# Designing a Binder for an MD-2-Related Lipid-Recognition Protein

The target is an MD-2-related lipid-recognition domain-containing protein from Darwinula stevensoni, possibly shown here as a single domain.

Target sequence: MKVFIFLFCSIATAFATEGWVDCGGSASDHGLDISDCPRVPCVFSHGDQFTITGTFTSNVESRTLVPYALITAGGIELDITELLGIDENACNDLVTGDCPIQAGEDLVYRTSGTIIDIPGVSGDLIVTMILAGDNGEDDPLTCAEVHFYIE

Starting binder, the first baseline: NKAFEKFKKKAFKMYLRQKRAIKKILKIKDKEKRKKGLEIQKPILELLFERLMKKVKEDYPEHYEELKEFLEELFNELVKEIKKQ

Structure prediction before any mutation:
């Protein structure tokens, strides 16, 4: 009887977003959850707020952690990280772990933002979400491609 | 003071990120793709500048003219990079 109460507290975890694509990176056990999005495409309207939670195990040391939210339009990558309201220093958004990051460390990154109206950017979009360490965004810790639909 | 200097440093980092993004677009060989990228990049810069100026007005009113000049210099340089093409 008393044991079952503890189990209920442990079971209350949320589901992760289904259908995103791992695009590489040095980390392992990469997980992703986007608020109000159980499965891609993640449907949002302008002005909606979102929360992104990324989980991963780093396989390298890194003093820095820098997020990128890149949209692709006609094969062109456009950096919208700051327009979404995401802090460019992702070390400030670690819920678990700290910078400097140690090899083998389990990390939970969580950030929130707002879907902004950018002229020419609506409908179906692929957003590439990167957490880059000291080696930059071309050799990131994590990379996720997420299909959004912006109404 | 320290908050004011942190804001300038953060704004400069945002400038560097946008400058890098523009350089990547300018390296695209396909003329039509490059043109489309710049067409979307320009409103991104304008929206970012507007947000920074709103923050300056709200959080640093005593420094408004100095920060406006600083931000205008940075963003005008980015616009010049786009116009060179």
């Amino acid at each position: 009887m008393k044991v079952f109460i503890f189990l209920f507290c442990s079971i209350a975890t949320a589901f992760a977003t289904e259908g995103w694509v791992d695009c590489g990176g040095s980390a392992s056990d990469h997980g992703l959850d986007i608020s109000d999005c159980p499965r891609v495409p993640c449907v949002f309207s302008h002005g909606d707020q979102f929360t992104i939670t990324g989980t991963f195990t780093s396989n390298v040391e890194s003093r820095t952690l820098v997020p990128y939210a890149l949209i692709t339009a006609g094969g062109i990558e456009l950096d919208i990280t700051e327009l979404l309201g995401i802090d460019e220093n992702a070390c400030n958004d670690l819920v678990t772990g700290d910078c400097p990051i140690q090899a083998g460390e389990d990390l939970v990154y969580r950030t929130s933002g707002t879907i902004i109206d950018i002229p020419g950017v609506s409908g179906d979009l692929i957003v590439t979400m990167i957490l880059a360490g000291d080696n930059g965004e071309d050799d990131p810790l994590t990379c996720a491609e997420v299909h959004f639909y912006i109404e | 003071n320290k908050a004011f200097e942190k804001f300038k440093k953060k704004a400069f980092k945002m400038y560097l990120r946008q400058k890098r993004a523009i350089k990547k677009i300018l390296k695209i060989k396909d003329k039509e793709k490059r043109k489309k990228g710049l067409e979307i990049q320009k409103p991104i810069l304008e929206l970012l500048f507007e947000r920074l100026m709103k923050k300056v007005k709200e959080d640093y009113p005593e420094h408004y003219e100095e920060l406006k000049e600083f931000l205008e210099e940075l963003f005008n340089e980015l616009v010049k990079e786009i116009k060179k093409q």

Every structure and every binding effect described here was computed, not measured in a laboratory.

## Helix 2 and its neighbors

Q: Four changes go into the baseline together: D to N at position 30, in a loop; I to V at position 44 and R to K at position 51, both in helix 2; and F to Y at position 70, in helix 3. What happens to binding?

A: Predicted affinity falls, so the baseline stays. In the baseline, the binder's I44 packs against the target's L78 and L83, while R51 packs on L83 and hydrogen-bonds to its backbone. In the mutant, V44 reaches only L83, and K51 just grazes E82, L83 and G85. The binder's K33 gains packing on the target's G75, while positions 30 and 70 have no steady contact before or after. A likely reason is the lost grip around L83, though four changes at once leave the blame unassigned.

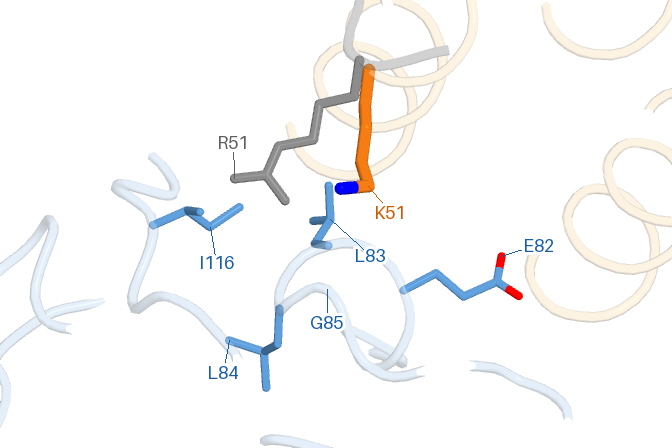
R to K at position 51, with the old side chain in gray, the new one in orange and target residues including E82, L83 and G85 in blue. Throughout, dashed lines are the polar contacts of just the one model drawn; the discussion ignores those that don't recur across predictions.

## Position 17 on helix 1

Q: Now a single change, R to I at position 17, in helix 1. How does the mutant compare with the baseline?

A: The change is predicted to be strongly deleterious, and the baseline stands. R17 is busy: it forms salt bridges with the target's D79 and E82, hydrogen-bonds to T81 and to the backbone of P67, and packs on Y68 and E82. The model finds no reliable placement for the mutant, so its new contacts can't be read. Still, isoleucine has no charge and no polar side-chain group, which probably explains much of the loss.

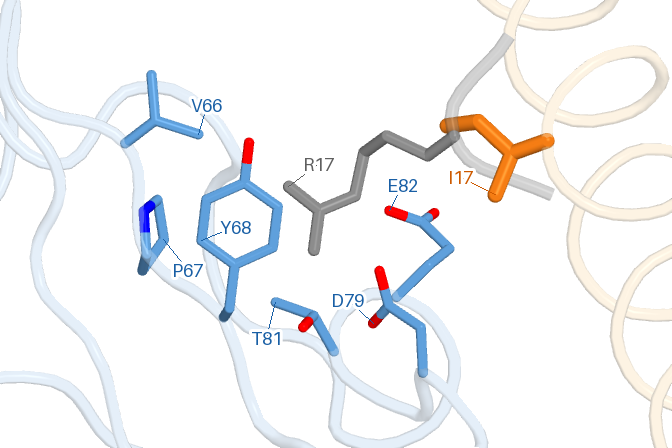
R to I at position 17, with the target's P67, Y68, D79, T81 and E82.

Q: Suppose position 17 goes from R to L while position 40, in helix 2, goes from I to M. What does the pair do?

A: Predicted affinity drops sharply, and the baseline is kept. R17 has the charged and polar contacts just described, and I40 packs on the target's L78. Once again the mutant's pose is too uncertain to show what replaces them. Leucine can't form a salt bridge, which plausibly hurts beside D79 and E82, but the pair doesn't reveal how much the methionine adds.

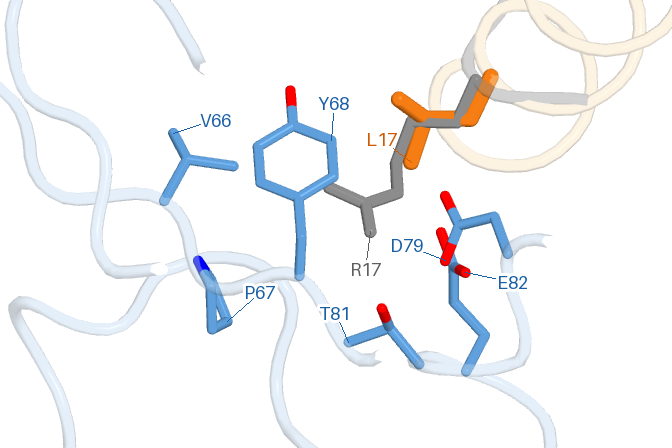
R to L at position 17, the mutant laid onto the earlier design's pose, with the target's P67, Y68, D79, T81 and E82.

## The face of helix 2

Q: Four changes come together here: K to E at position 10, in helix 1, and I to R at position 40, L to I at position 47 and L to Y at position 48, all in helix 2. What is their joint effect?

A: The predicted effect is strongly negative, so the baseline carries on. There, I40 packs on the target's L78, L47 on L83 and I118, and L48 on L83, while K10 only brushes D87 and E88. No dependable pose emerges for the mutant, so the fate of each contact is unknown. One plausible problem is arginine's charge at position 40, where a greasy side chain had met a leucine. The other three changes could matter too.

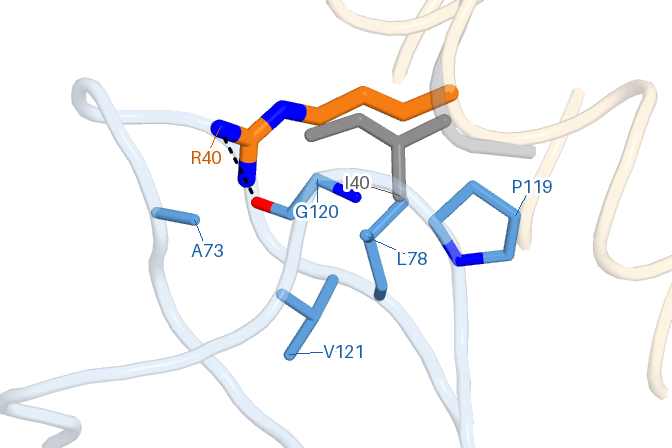
I to R at position 40, with target residues including L78, G120 and V121.

Q: Position 44 now changes alone, from I to V. Does so small a trim matter?

A: Yes: predicted affinity falls, and the baseline is retained. I44 packs on the target's L78 and L83. The mutant's own contacts remain unclear because its predicted placement is unreliable. Valine is the smaller side chain, so it may fill the space beside these two leucines less well. With nothing else altered, this result belongs to position 44, and it suggests that the same change contributed to the fall of the first mutant.

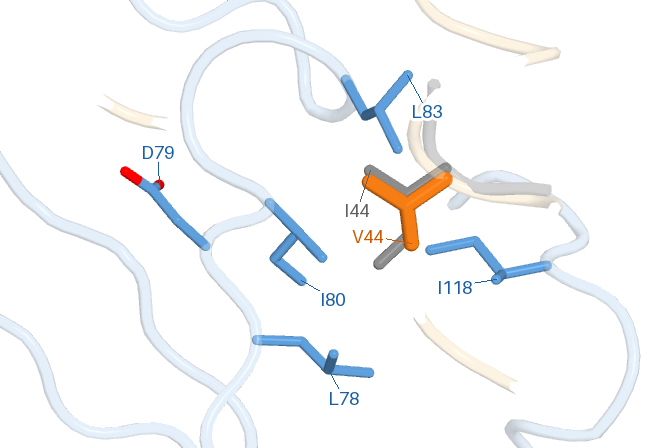
I to V at position 44, with target residues including L78, L83 and I118.

Q: What if position 44 goes from I to L, and position 47, also in helix 2, goes from L to E?

A: This pair is predicted to be deleterious, and the baseline remains. I44 packs on the target's L78 and L83, and L47 on L83 and I118. The modelled complex is too unsure to give replacement contacts. A charged glutamate is an unlikely partner for L83 and I118, which may account for the fall. Leucine at 44 never appears without that glutamate, so its own effect stays open.

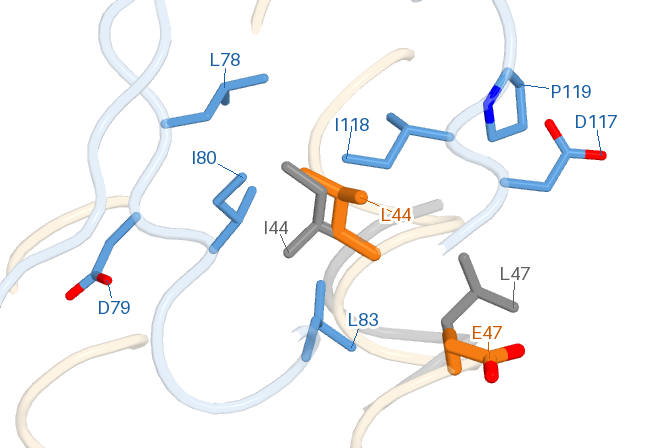
I to L at position 44 and L to E at position 47, with target residues including L78, L83 and I118.

Q: Consider four changes along helix 2: K to A at position 33, G to E at position 37, I to V at position 40 and L to I at position 48. How does this mutant fare?

A: Predicted affinity falls steeply, and the baseline holds its place. I40 packs on the target's L78 and L48 on L83, while K33 and G37 make only light contact, the first with G74 and I76, the second with I76 and L78. Where the new side chains settle can't be said with confidence. Glutamate brings bulk and charge to a spot where glycine had neither, a possible source of trouble near I76 and L78. The bundle does not single it out.

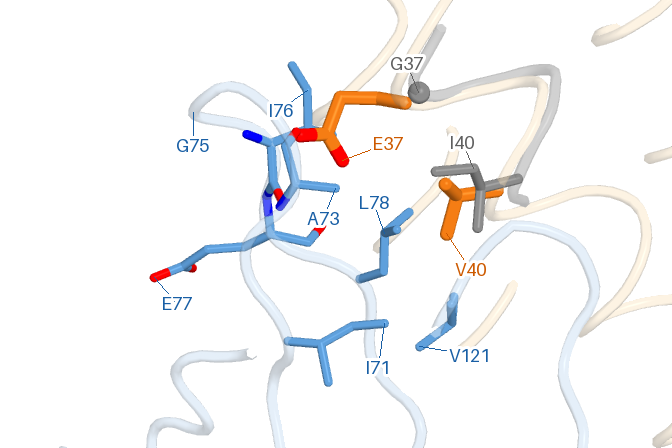
I to V at position 40 and G to E at position 37, the mutant laid onto the earlier design's pose, with target residues including I76, E77 and L78.

Q: Next, one change: Q to R at position 41, in helix 2. What does the prediction say?

A: The predicted effect is strongly negative, so the baseline is unchanged. Q41 packs on the target's L78. Arginine is larger and carries a positive charge, and it may sit less comfortably against that leucine. This is a tentative reading, since the mutant has no trustworthy pose and the known contacts don't explain so large a drop.

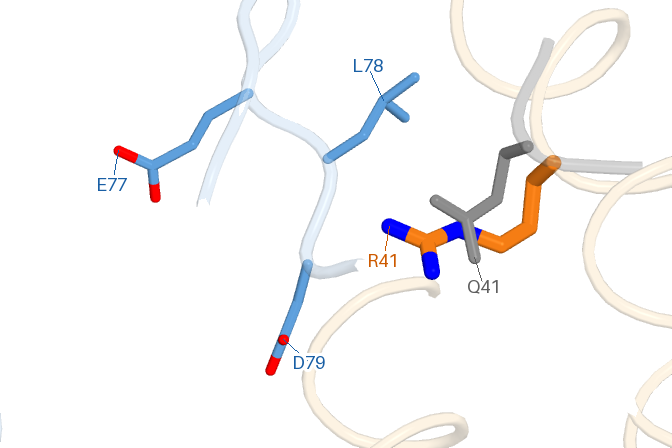
Q to R at position 41, with the target's E77, L78 and D79.

## Position 17 again, and the P119–G120 loop

Q: R to L at position 17 returns, this time with P to I at position 43, in helix 2. What becomes of binding?

A: Predicted affinity falls, and the baseline stays in place. L17 packs on the target's Y68 and E137, but R17's salt bridges and hydrogen bonds are gone. I43 still packs on P119, as P43 did. Elsewhere the binder's K10 gains packing and a salt bridge with E88, and I40 gains packing on V121. Against that, M14 no longer packs on E82, K24 loses its salt bridge with E137, and R51 loses its hydrogen bond to the backbone of L83. The lost charge at 17 is the likeliest culprit, though the pair doesn't prove it.

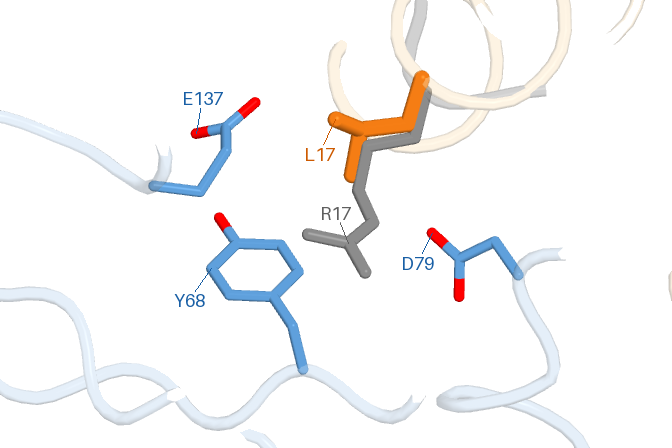
R to L at position 17, the old binder laid onto the new pose, with the target's Y68, D79 and E137.

Q: Two changes in helix 2: K to Y at position 36 and P to N at position 43. Where does this pair lead?

A: Predicted affinity rises greatly, and this mutant becomes the new baseline. K36 had no steady contact, whereas Y36 hydrogen-bonds to the backbone of the target's G120. P43 packed on P119; N43 keeps that packing and adds a hydrogen bond to the P119 backbone. The binder's I40 now packs on G120 too, while K24 gives up its salt bridge with E137. The new polar contacts with the loop probably help, but the two changes were not separated.

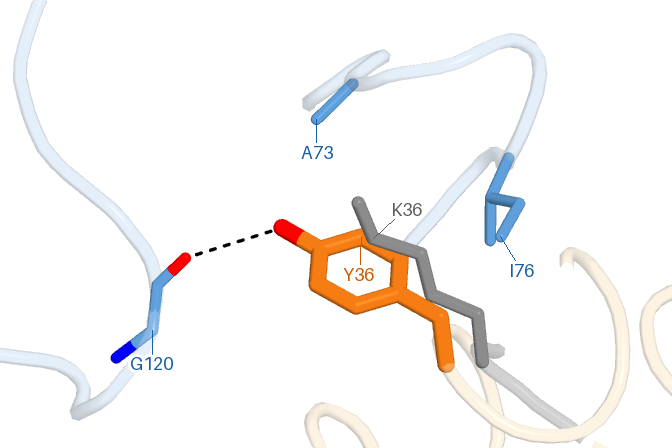
K to Y at position 36, with the target's A73, I76 and G120.

## Helix 1 among the target's acids

Q: In the new baseline, position 17 changes from R to K. Does it matter which positive residue sits there?

A: The change is predicted to be neutral, and the baseline is kept. R17 packs on the target's Y68, pairs with D79, and hydrogen-bonds to T81 and the backbone of P67. K17 keeps the Y68 packing and the D79 salt bridge, adds one with E82, and gives up both hydrogen bonds. Around it, K10 gains a salt bridge with E88, Q18 loses a hydrogen bond to the backbone of D79, and R20 loses its packing and salt bridge with E137. Keeping the positive charge probably keeps the balance even.

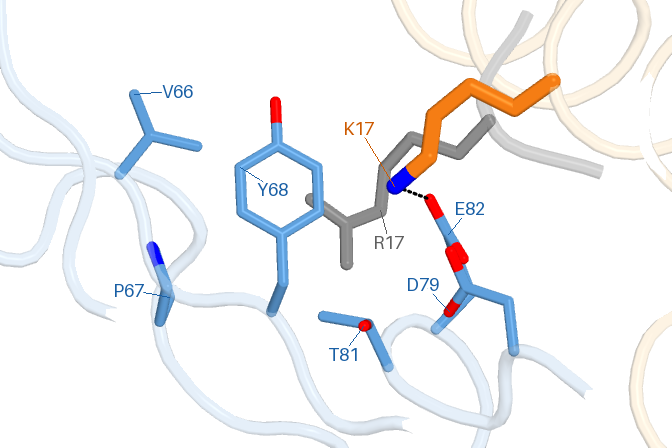
R to K at position 17, with the target's P67, Y68, D79, T81 and E82.

Q: Four changes at once: M to K at position 14 and R to F at position 17, in helix 1, with K to L at position 33 and L to I at position 47, in helix 2. What is the result?

A: This mutant is predicted to be strongly deleterious, so the baseline survives. K14 keeps M14's packing on the target's E82 and adds a salt bridge. L33 packs on I76, which K33 only skimmed, and I47 still packs on L83 and I118. F17, however, merely packs on D79, without R17's salt bridge, hydrogen bonds or Y68 packing. Also lost are Q18's hydrogen bond to the D79 backbone and R20's packing on E137. An uncharged ring beside an acid is a poor trade for arginine, and that may outweigh the gains.

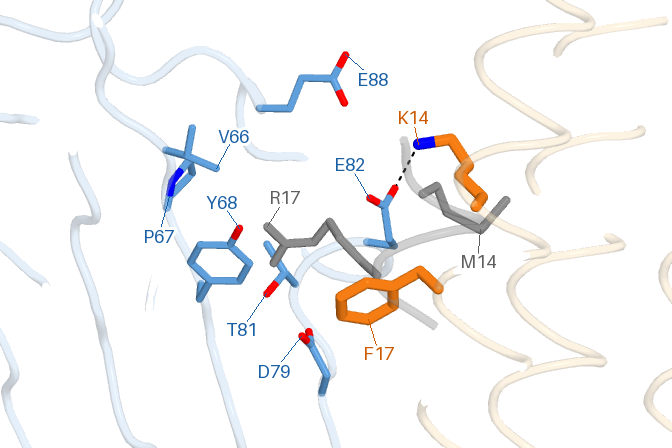
R to F at position 17 and M to K at position 14, with target residues including Y68, D79, E82 and E88.

Q: R to I at position 17 was tried in the starting design. What does it do in the present baseline?

A: Predicted affinity falls again, this time plainly rather than sharply, and the baseline remains. I17 only grazes the target's D79; the salt bridge, both hydrogen bonds and the Y68 packing disappear. Q18 loses its hydrogen bond to the D79 backbone, R20 its packing on E137, and I25 its packing on I76. The missing charge fits the result in both settings.

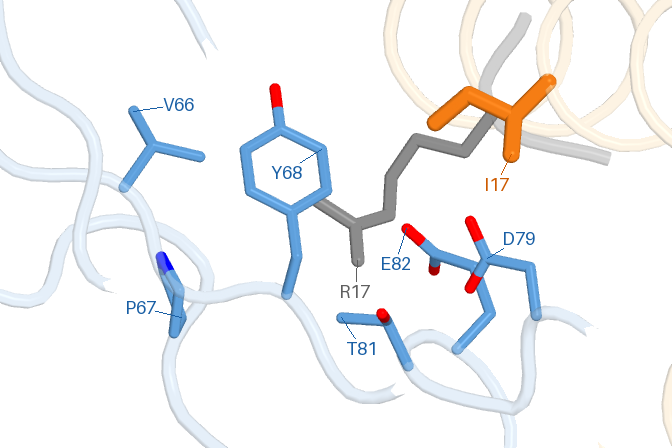
R to I at position 17, with the target's P67, Y68, D79, T81 and E82.

## Position 40, and one residue far from the target

Q: Position 40, in helix 2, changes from I to L, a side chain of the same size but a different shape. What follows?

A: Predicted affinity rises greatly, and the mutant becomes the baseline. I40 packs on the target's L78, G120 and V121; L40 packs on L78 and G120. The contact list has actually shortened, so it doesn't explain the gain. Leucine's different branching may suit the site better, but that is only a guess.

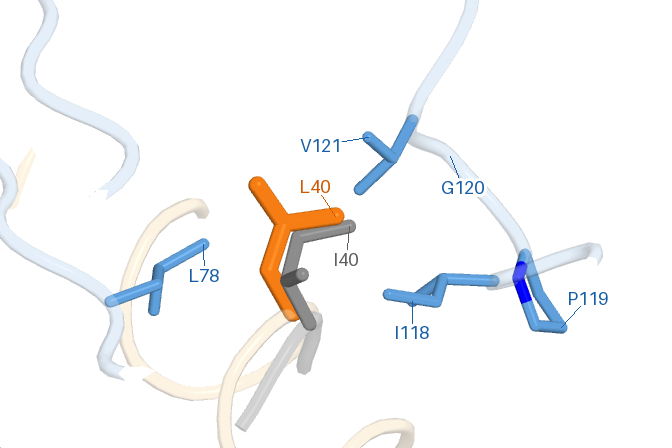
I to L at position 40, with the target's L78, I118, P119, G120 and V121.

Q: H to N at position 63, in a loop, is next. What does it change?

A: The prediction calls it neutral, and the baseline is not replaced. Neither H63 nor N63 has a steady contact with the target. With no direct role at the interface, the side chain has little obvious way to affect binding.

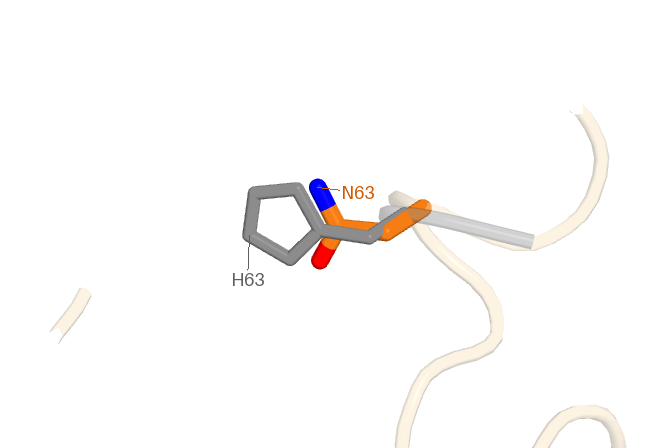
H to N at position 63, with no target residue close enough to be drawn.

Q: Position 40 changes once more, from L to M. Is one flexible hydrophobic residue as good as another?

A: Not here: predicted affinity falls, and the baseline keeps its leucine. L40 packs on the target's L78 and G120, while M40 keeps only L78. Y36 gains packing on A73 and G74, and K24 trades its salt bridge with E77 for one with E137. Q18 loses its hydrogen bond to the D79 backbone, and R20 its packing on E137. Methionine's longer, more flexible chain may hold this spot less firmly.

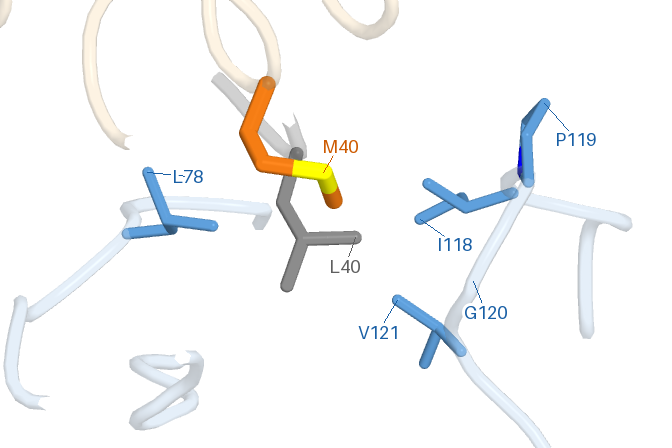
L to M at position 40, with the target's L78, I118, P119, G120 and V121.

## Both helices around E82 and E88

Q: At position 13, in helix 1, K becomes R. What does swapping one positive residue for another do?

A: The predicted effect is neutral, so the baseline is left alone. K13 lightly touches the target's E88, and R13 forms a salt bridge with it. Since both residues are positively charged, the attraction to E88 may differ little overall.

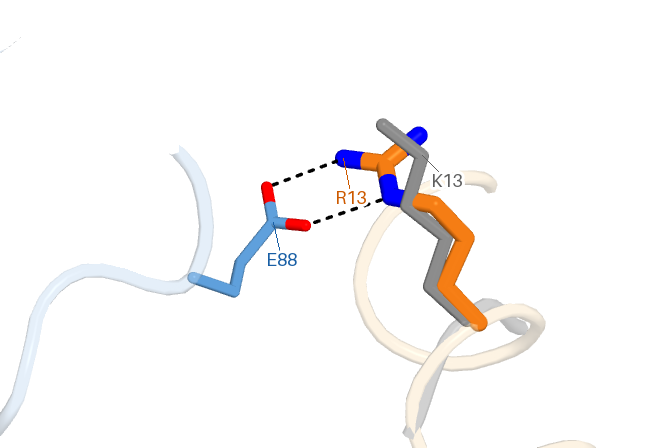
K to R at position 13, with the target's E88.

Q: The same K to R at position 13 now joins I to V at position 28, in a loop, and L to Y at position 40 and R to F at position 51, in helix 2. What happens?

A: Predicted affinity falls sharply, and the baseline stays. R13 again pairs with the target's E88. V28 packs on I76 but loses G75, Y40 packs on A73 and L78 but loses G120, and F51 barely meets E82, without R51's hydrogen bond to the L83 backbone. K24 swaps E77 for E137, Q18 loses its hydrogen bond to the D79 backbone, and R20 its packing on E137. Tyrosine's bulk at 40 may be one problem; the change at 13 was neutral alone, but the other three can't be told apart.

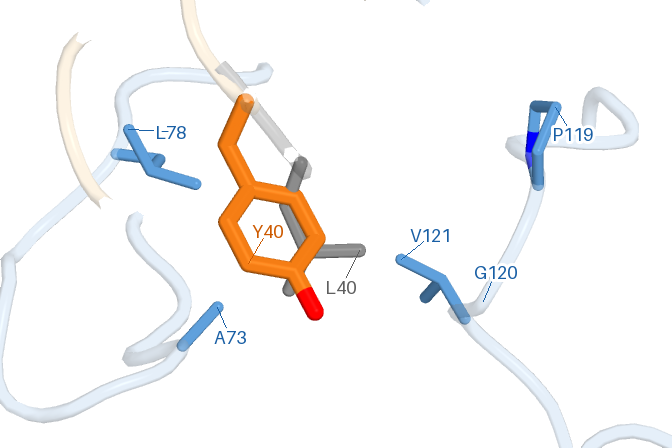
L to Y at position 40, with the target's A73, L78, P119, G120 and V121.

Q: Finally, K to R at position 13, M to V at position 14 and R to K at position 20, in helix 1, combine with L to F at position 52, in helix 2. Where does this leave us?

A: Predicted affinity rises, and the mutant becomes the baseline. R13 pairs with the target's E88, V14 still packs on E82, and K20 keeps a salt bridge with E137 while losing R20's packing there and its salt bridge with D138. F52, where L52 had no steady contact, packs on E82. K10 and R51 both gain salt bridges with E82, and R51 packs on it as well; R17 loses its packing on T81. The added charge pairing at E82 may help, but no single change can claim the gain.

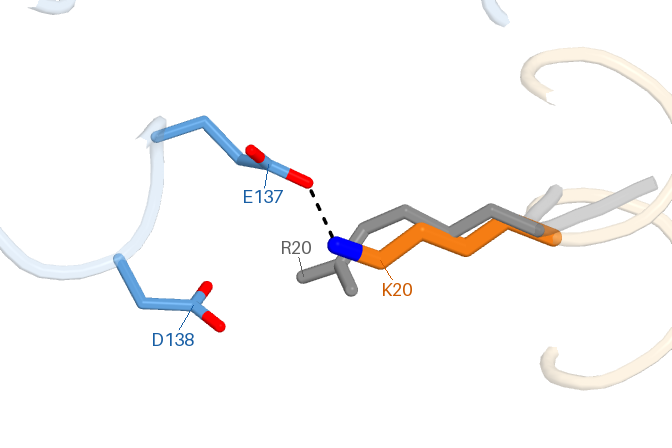
R to K at position 20, with the target's E137 and D138.

## The best design

The last mutant is the best overall, with a predicted affinity far above that of the starting design. It carries seven changes, at positions 13, 14, 20, 36, 40, 43 and 52.

Final binder sequence: NKAFEKFKKKAFRVYLRQKKAIKKILKIKDKEKRKYGLELQKNILELLFERFMKKVKEDYPEHYEELKEFLEELFNELVKEIKKQ

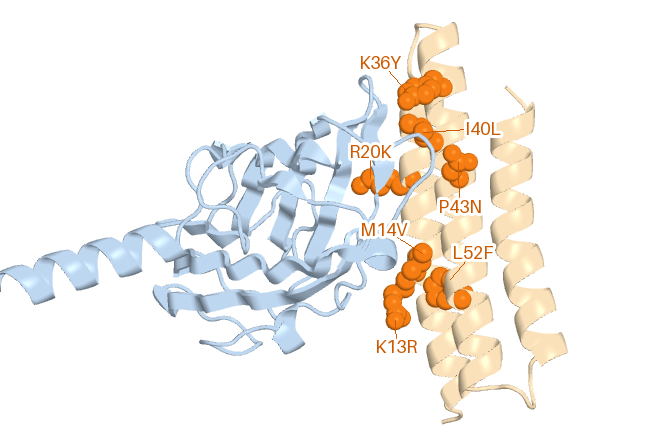
The whole final complex, with the target in pale blue, the binder in pale orange and the side chains that differ from the start as orange spheres.

## What this target wants from a binder

The predictions favor positive charge along helix 1, facing the target's acids. Position 17 matters most clearly: arginine and lysine come out level, isoleucine alone falls in two baselines, and leucine and phenylalanine appear only in combinations that fall. In the final model, K10, R13, K20 and K24 also pair with E82, E88, E137 and E77, although lysine already does as well as arginine at position 13.

Helix 2 needs well-fitted hydrophobic side chains. Leucine is favored at 40 over isoleucine and methionine, and isoleucine at 44 over valine. Leucines at 47 and 48 pack around L83, and every mutant that alters them falls, though always with other changes present. Glutamine at 41 is best kept, since arginine there is costly.

At the P119–G120 loop, the predictions favor tyrosine at 36 with asparagine at 43, tested only as a pair. Around E82, arginine at 51 and phenylalanine at 52 look useful, with less certainty about each one's share.

What to avoid, then, is an uncharged residue at 17 and, more tentatively, charge or poorly fitting bulk on the greasy face of helix 2.